The target is a Myb-like domain-containing protein from Entamoeba, and the sequence used here may be just one domain of it. The binding site consists of helical surface and an adjoining acidic loop, and the binder is a nanobody of 121 residues.

Target sequence: MSAFTKWTTSELLVLFEAIQYCQRTNQDDWEYVSDLVKRTMSETGMTMNEKYNKYGCASQYNEFEIQYRELATDKSIVDFAVNFLREKRVAELEKEIREREAHINELKSHLA

Starting nanobody: QGQLVESGGGLVQPGGSLRLSCADAGDEILFYLMAWYRQAPGKERELVARISALGSLTYADFVKGRFTISRDNAKSTLYLQMNSLKPEDTAMYYCARAFKDSSTDESNFYWGQGTRVTVSA

The predicted pose of the binder on its target:
Amino acid sequence: MSAFTKWTTSELLVLFEAIQYCQRTNQDDWEYVSDLVKRTMSETGMTMNEKYNKYGCASQYNEFEIQYRELATDKSIVDFAVNFLREKRVAELEKEIREREAHINELKSHLA
Amino acid sequence: QGQLVESGGGLVQPGGSLRLSCADAGDEILFYLMAWYRQAPGKERELVARISALGSLTYADFVKGRFTISRDNAKSTLYLQMNSLKPEDTAMYYCARAFKDSSTDESNFYWGQGTRVTVSA
């Protein structure tokens, strides 16, 4: 399978929440997951990308599972992923806030 | 035509380990529910472990944490890691794949020819 562009934390979160939804609603099929991901990206104004097809979705799931299987231990890898990616996204946003605050403070120092 | 080929069976002492493999020439195992079943002589075939298309895992009660099912998309291979083997685990082990959607209905499975596992002192 060809390499796709890197998925952001937000994109991975959408993916794993879609997987979780499909598992819980007995729609256990990568076509349904792909449809949900594409629909979510469209509704939030994200640019459509071929990586959101069923092959891209399944490939990202597989890469995550391989990387984090041991950390998930006896938990569902999908439930683990949703929690993990939410925490990661919060940390990313907190870092962005700190960087923006530092930039604002730098600009203020030039006004003084 | 997609063919499931099991390997990794053999003779092992109680307490030993084996890793079963199931290769699918069609390269589509990622998109389907897959399972390991076993059949001992004179018994009905029974589920050992199952992994759904989206990765939900199911294990038979007798597994009790001893076996682990997994799937490697890059190699189109399903695995069953079998630890702490007991004589009662002696059976033919079969790989199975759903051939339409994620149904758990066995009438909708493709089956391999099986690999023999014998656990004896």

Residues are numbered sequentially along each chain, not by an antibody scheme. In the starting design, CDR1 residues Leu30 and Phe31 lie against target Ala58, and Phe31 also meets target Trp30, Lys54 and Tyr55. CDR2 sits by target Gln23 and the loop residue Asp28, which CDR3 also reaches. Nothing here has been tested at the bench: the structures and all effects on binding are a model's predictions.

## Design 1: D101S

The CDR3 swap D101S improves predicted binding. Asp101 has no steady contact with the target, whereas Ser101 rests against target Asp29, and the binder's Ser102 gains a hydrogen bond to target Asp28. Removing a negative charge probably lets CDR3 settle closer to these two acidic residues. This becomes the working design, the best so far and the basis for comparison.

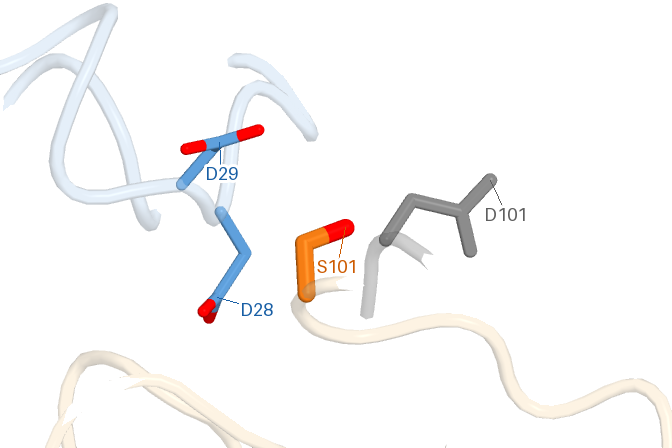
D101S beside target Asp28 and Asp29, with the old side chain gray, the new one orange and target residues blue. These views use one predicted model apiece and draw its polar contacts as dashes; the text goes by what most predictions agree on, which may be fewer bonds.

## Design 2: S56V

S56V, in CDR2, comes out ahead in the prediction and joins D101S in the working design. Before the swap, Ser56 only grazes target Gln23 and Asp28; valine packs against Gln23, plausibly covering the nonpolar part of that side chain. Binder Leu30 also gains contact with target Tyr61, while binder Asn73 and Ser101 lose their packing against target Asn62 and Asp29, respectively.

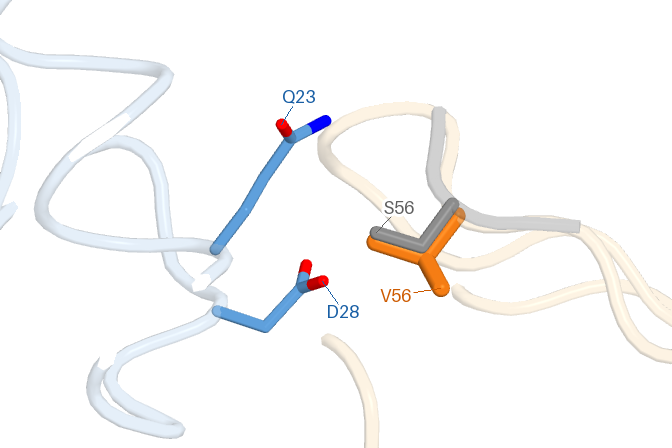
S56V with target Gln23 and Asp28.

## Design 3: L54M

With L54M in CDR2, predicted binding is greatly reduced. Leu54 nestles among target Cys22, Gln23, Asp28, Trp30 and Val33, and its backbone hydrogen-bonds to Gln23 and Asp28. The methionine variant cannot be placed reliably on the target. Since methionine is also hydrophobic, the pocket seems to depend on leucine's branched shape as well as its chemistry.

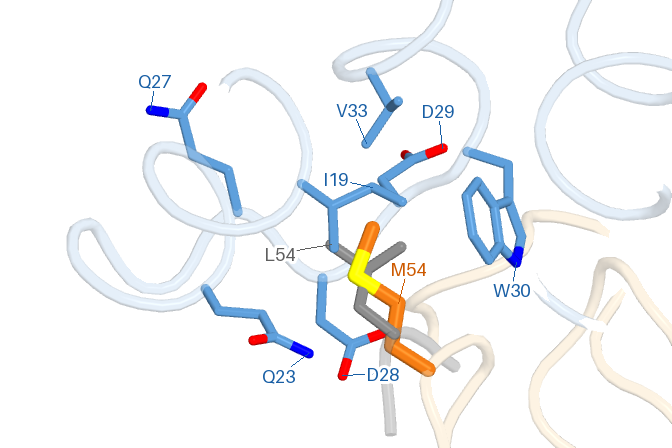
L54M among target residues including Gln23, Asp28, Trp30 and Val33.

## Design 4: S52G

The CDR2 swap S52G is predicted to be harmful. Ser52 hydrogen-bonds to target Asp28, which glycine hardly reaches, and binder Ser102 loses its bonds to the same residue. New contacts from binder Ala53 and Asn73 apparently do not compensate. The serine hydroxyl may help organize the polar network around the aspartate.

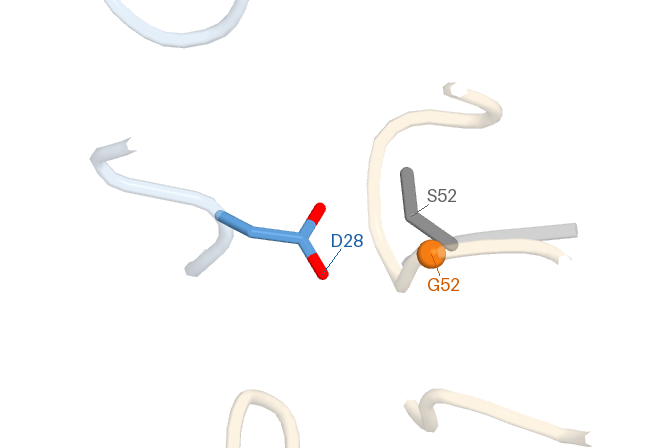
S52G next to target Asp28.

## Design 5: L54H

The design carrying L54H is predicted to bind far worse. No dependable bound structure emerges, so the histidine's contacts are unknown. A flat, polar ring is probably a poor substitute for leucine against target Cys22, Trp30 and Val33.

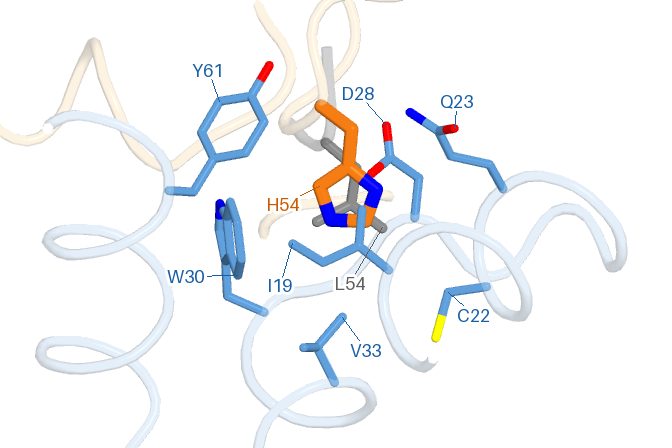
L54H with nearby target residues, including Cys22, Trp30, Val33 and Tyr61.

## Design 6: S102K

S102K, in CDR3, is predicted to impair binding. Ser102 hydrogen-bonds to both the side chain and the backbone of target Asp28. Lysine instead reaches the backbone of target Asn26 and lies along Gln27, while binder Ser101 loses its bond to the Asp28 backbone. A positive charge might seem suited to an acidic loop, but a short, well-placed hydroxyl appears to be worth more.

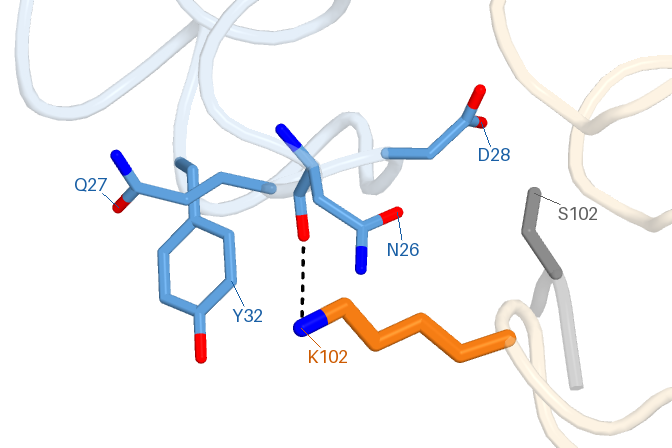
S102K near target Asn26, Gln27, Asp28 and Tyr32.

## Design 7: G55T

After G55T in CDR2, predicted binding is essentially unchanged. Gly55 only brushes target Gln23 and Tyr61, whereas threonine packs against Tyr61 and hydrogen-bonds to it. The contacts do not explain why this brings no benefit, and the working design keeps glycine.

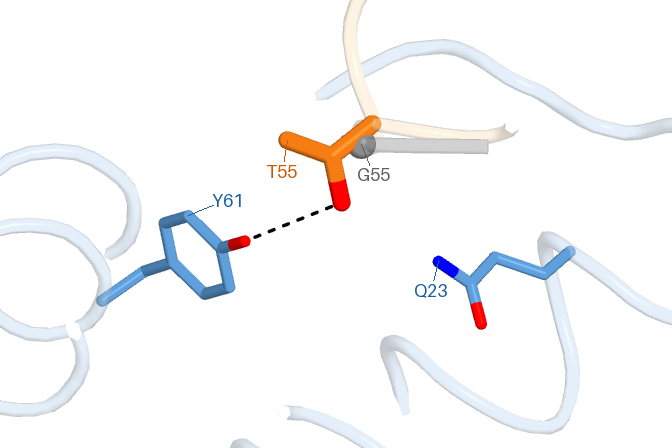
G55T with target Gln23 and Tyr61.

## Design 8: F31I

The CDR1 swap F31I comes out behind in the prediction. Isoleucine keeps the phenylalanine's contacts with target Trp30, Lys54 and Tyr55 but misses Ala58, and binder Leu30 slips away from target Tyr61. The broad aromatic ring likely covers this helical surface more fully than a smaller, branched side chain can.

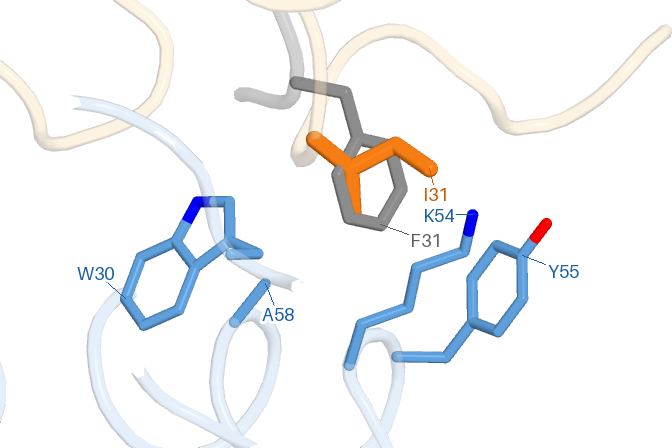
F31I against target Trp30, Lys54, Tyr55 and Ala58.

## Design 9: A53Y

A53Y, in CDR2, is predicted to impair binding severely. Ala53 uses its backbone to hydrogen-bond to target Asp28 and Trp30, which requires a close approach. The tyrosine variant has no trustworthy placement, and a reasonable inference is that its large ring leaves no room for that approach.

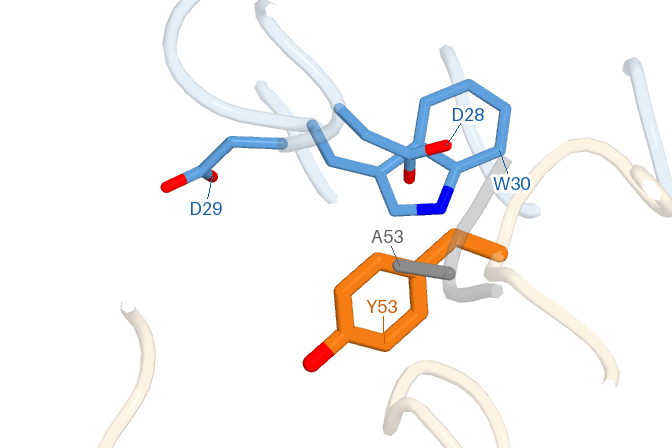
A53Y laid onto the earlier design's pose, with target Asp28, Asp29 and Trp30.

## Design 10: G55Y

G55Y is predicted to be harmless but no real help, so glycine stays. The new tyrosine leans on target Tyr61, which glycine scarcely touches, and binder Ser101 regains target Asp29. However, binder Leu30 loses its packing against target Ala58 and Tyr61, so gains and losses may cancel.

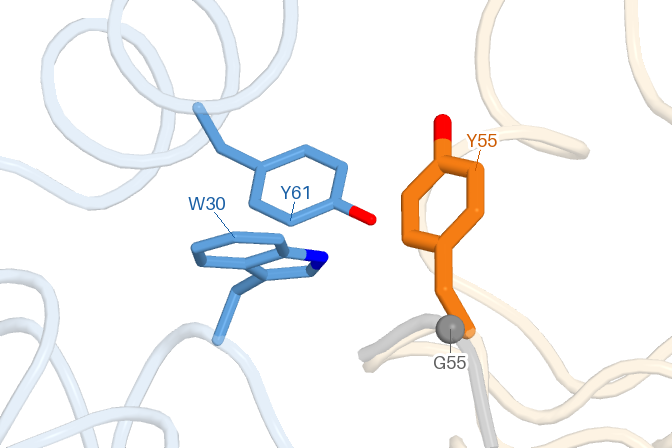
G55Y near target Trp30 and Tyr61.

## Design 11: L54N

Predicted binding is sharply reduced by L54N, and the position of the binder becomes uncertain. Asparagine is close to leucine in size and branching but ends in a polar amide. Burying that group beside target Trp30 and Val33 would probably cost it hydrogen bonds to water without replacing them.

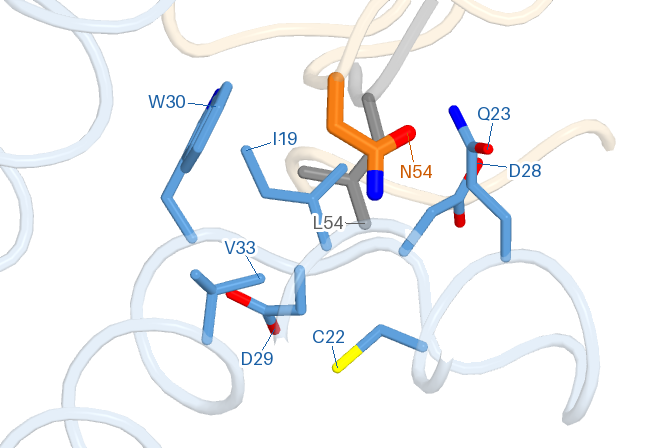
L54N among target residues including Cys22, Gln23, Trp30 and Val33.

## Design 12: S102G

With S102G, the nanobody is predicted to bind worse. Serine's hydrogen bonds to target Asp28 give way to a glancing contact, and binder Ser101 also loses its bond to that residue's backbone. Glycine and lysine both forfeit these bonds, which points to the hydroxyl as the useful feature.

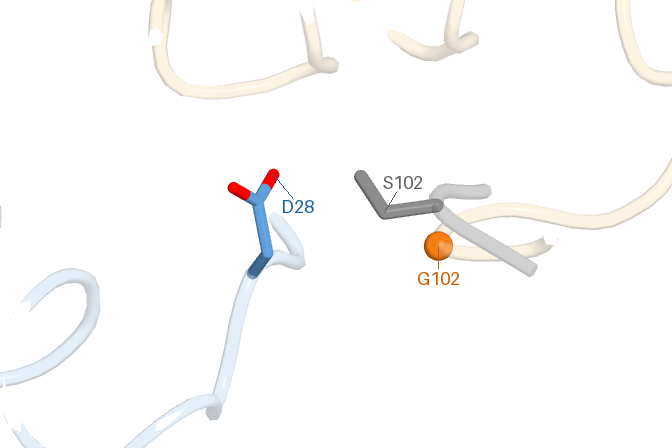
S102G beside target Asp28.

## Design 13: S52H

S52H falls behind the working design in the prediction. Like serine, histidine hydrogen-bonds to target Asp28, and it adds packing there, so the local contacts do not explain the result. Binder Leu30 does lose target Tyr61, which may mean that the larger ring shifts the nanobody.

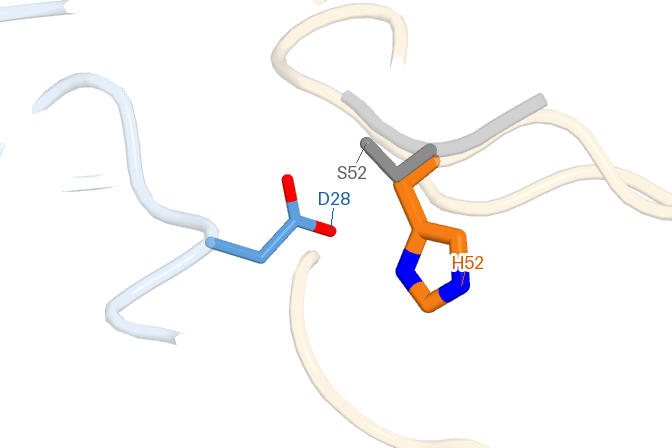
S52H beside target Asp28.

## Design 14: L54E

The swap L54E is predicted to be very harmful, leaving no credible bound arrangement. In leucine's place, glutamate would carry a negative charge into a largely nonpolar pocket next to target Asp28. Both charge burial and repulsion are likely penalties.

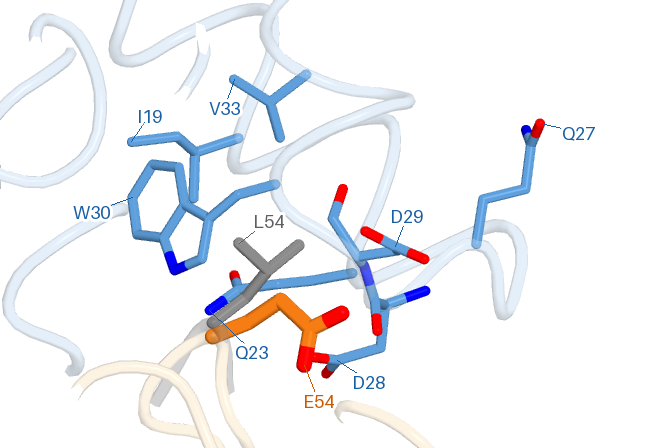
L54E laid onto the earlier design's pose, with target residues including Asp28, Asp29, Trp30 and Val33.

## Design 15: L30G

L30G, in CDR1, reduces predicted binding. The backbone hydrogen bond to target Trp30 survives, but leucine's packing against target Ala58, Tyr61 and Asn62 disappears. Binder Ser101 and Ser102 each lose a bond to target Asp28 as well, suggesting that a hydrophobic side chain here steadies the wider interface.

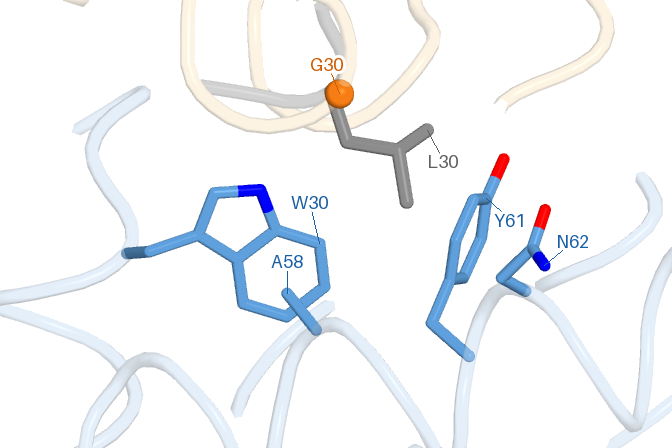
L30G with target Trp30, Ala58, Tyr61 and Asn62.

## Design 16: L30I

L30I is predicted to be helpful and enters the working design. Isoleucine keeps the backbone bond to target Trp30 and the contact with Ala58, and it trades Tyr61 and Asn62 for packing against Trp30. The binder's framework residue Asn73 now touches and hydrogen-bonds to target Asn62, and binder Ser101 returns to target Asp29. Branching nearer the backbone may seat CDR1 more snugly while leaving space for Asn73.

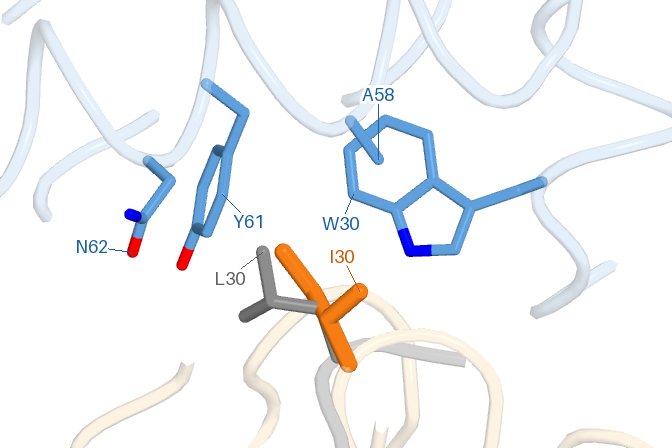
L30I with target Trp30, Ala58, Tyr61 and Asn62.

## Design 17: L54Y

Made in the updated working design, L54Y comes out far behind in the prediction. Leucine's close fit between target Gln23, Trp30 and Val33 gives way to a complex too uncertain to interpret. Tyrosine is probably too long and rigid for the space.

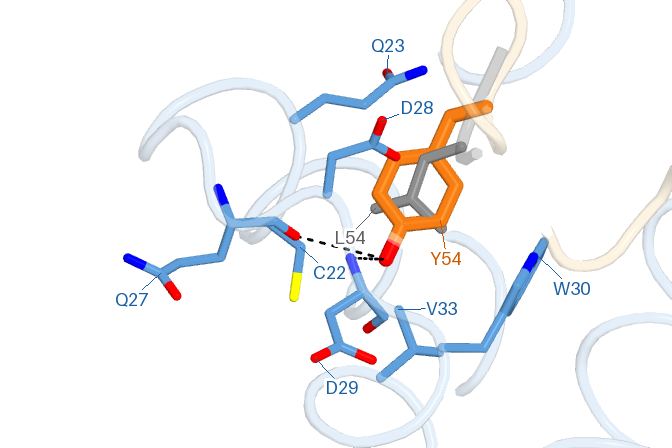
L54Y among target residues including Cys22, Gln23, Trp30 and Val33.

## Design 18: L54F

The L54F variant is predicted to bind much worse, and its contacts cannot be assigned with confidence. Phenylalanine is nonpolar like leucine and lacks tyrosine's hydroxyl, so the bulk and flatness of the ring are the likely obstacles in the pocket by target Trp30 and Val33.

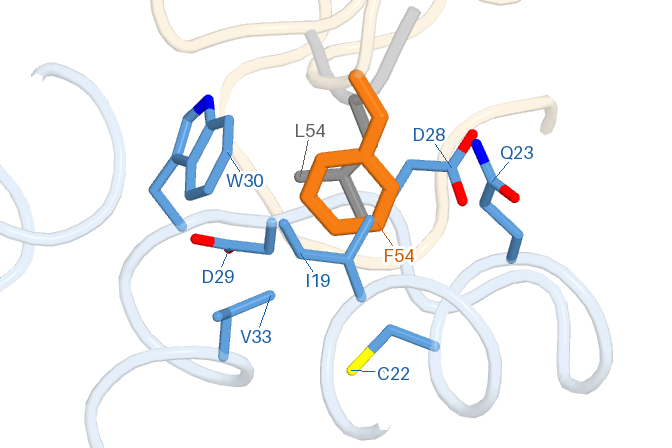
L54F among target residues including Ile19, Cys22, Trp30 and Val33.

## What the target asks of a binder

The best of the series is design 16, which combines D101S, S56V and L30I. It is predicted to bind far better than the starting nanobody, and its interface is modelled with confidence.

Final nanobody: QGQLVESGGGLVQPGGSLRLSCADAGDEIIFYLMAWYRQAPGKERELVARISALGVLTYADFVKGRFTISRDNAKSTLYLQMNSLKPEDTAMYYCARAFKSSSTDESNFYWGQGTRVTVSA

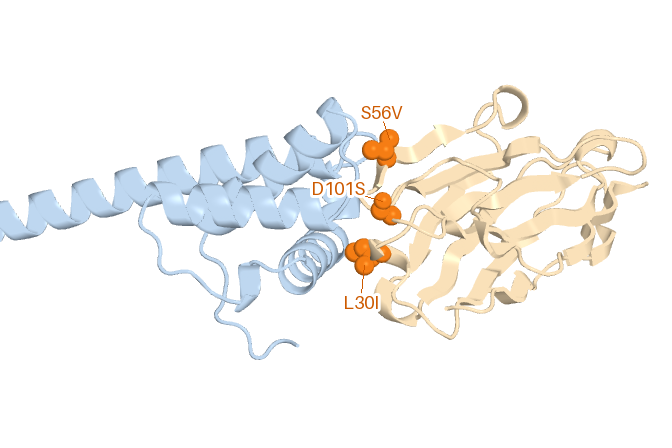
The final complex, with the target pale blue, the binder pale orange and the side chains that differ from the start as orange spheres.

The predictions favor an interface anchored by binder Leu54, in the pocket formed by target Cys22, Gln23, Asp28, Trp30 and Val33. Every replacement tried there, whether flexible, aromatic, polar or charged, greatly reduces predicted binding, as does tyrosine in place of the small neighboring Ala53. Hydrophobic side chains are also favored nearby: aromatic Phe31 and branched Ile30 of the binder against target Trp30 and Ala58, and binder Val56 against target Gln23. Binder position 55 accepts threonine or tyrosine without gaining from either.

At the acidic target loop, the predictions favor small hydroxyl side chains, with serine at binder positions 52, 101 and 102. They argue against a negative charge at 101, against glycine at 30, 52 or 102, and against the larger histidine at 52 or lysine at 102, even where these make new contacts.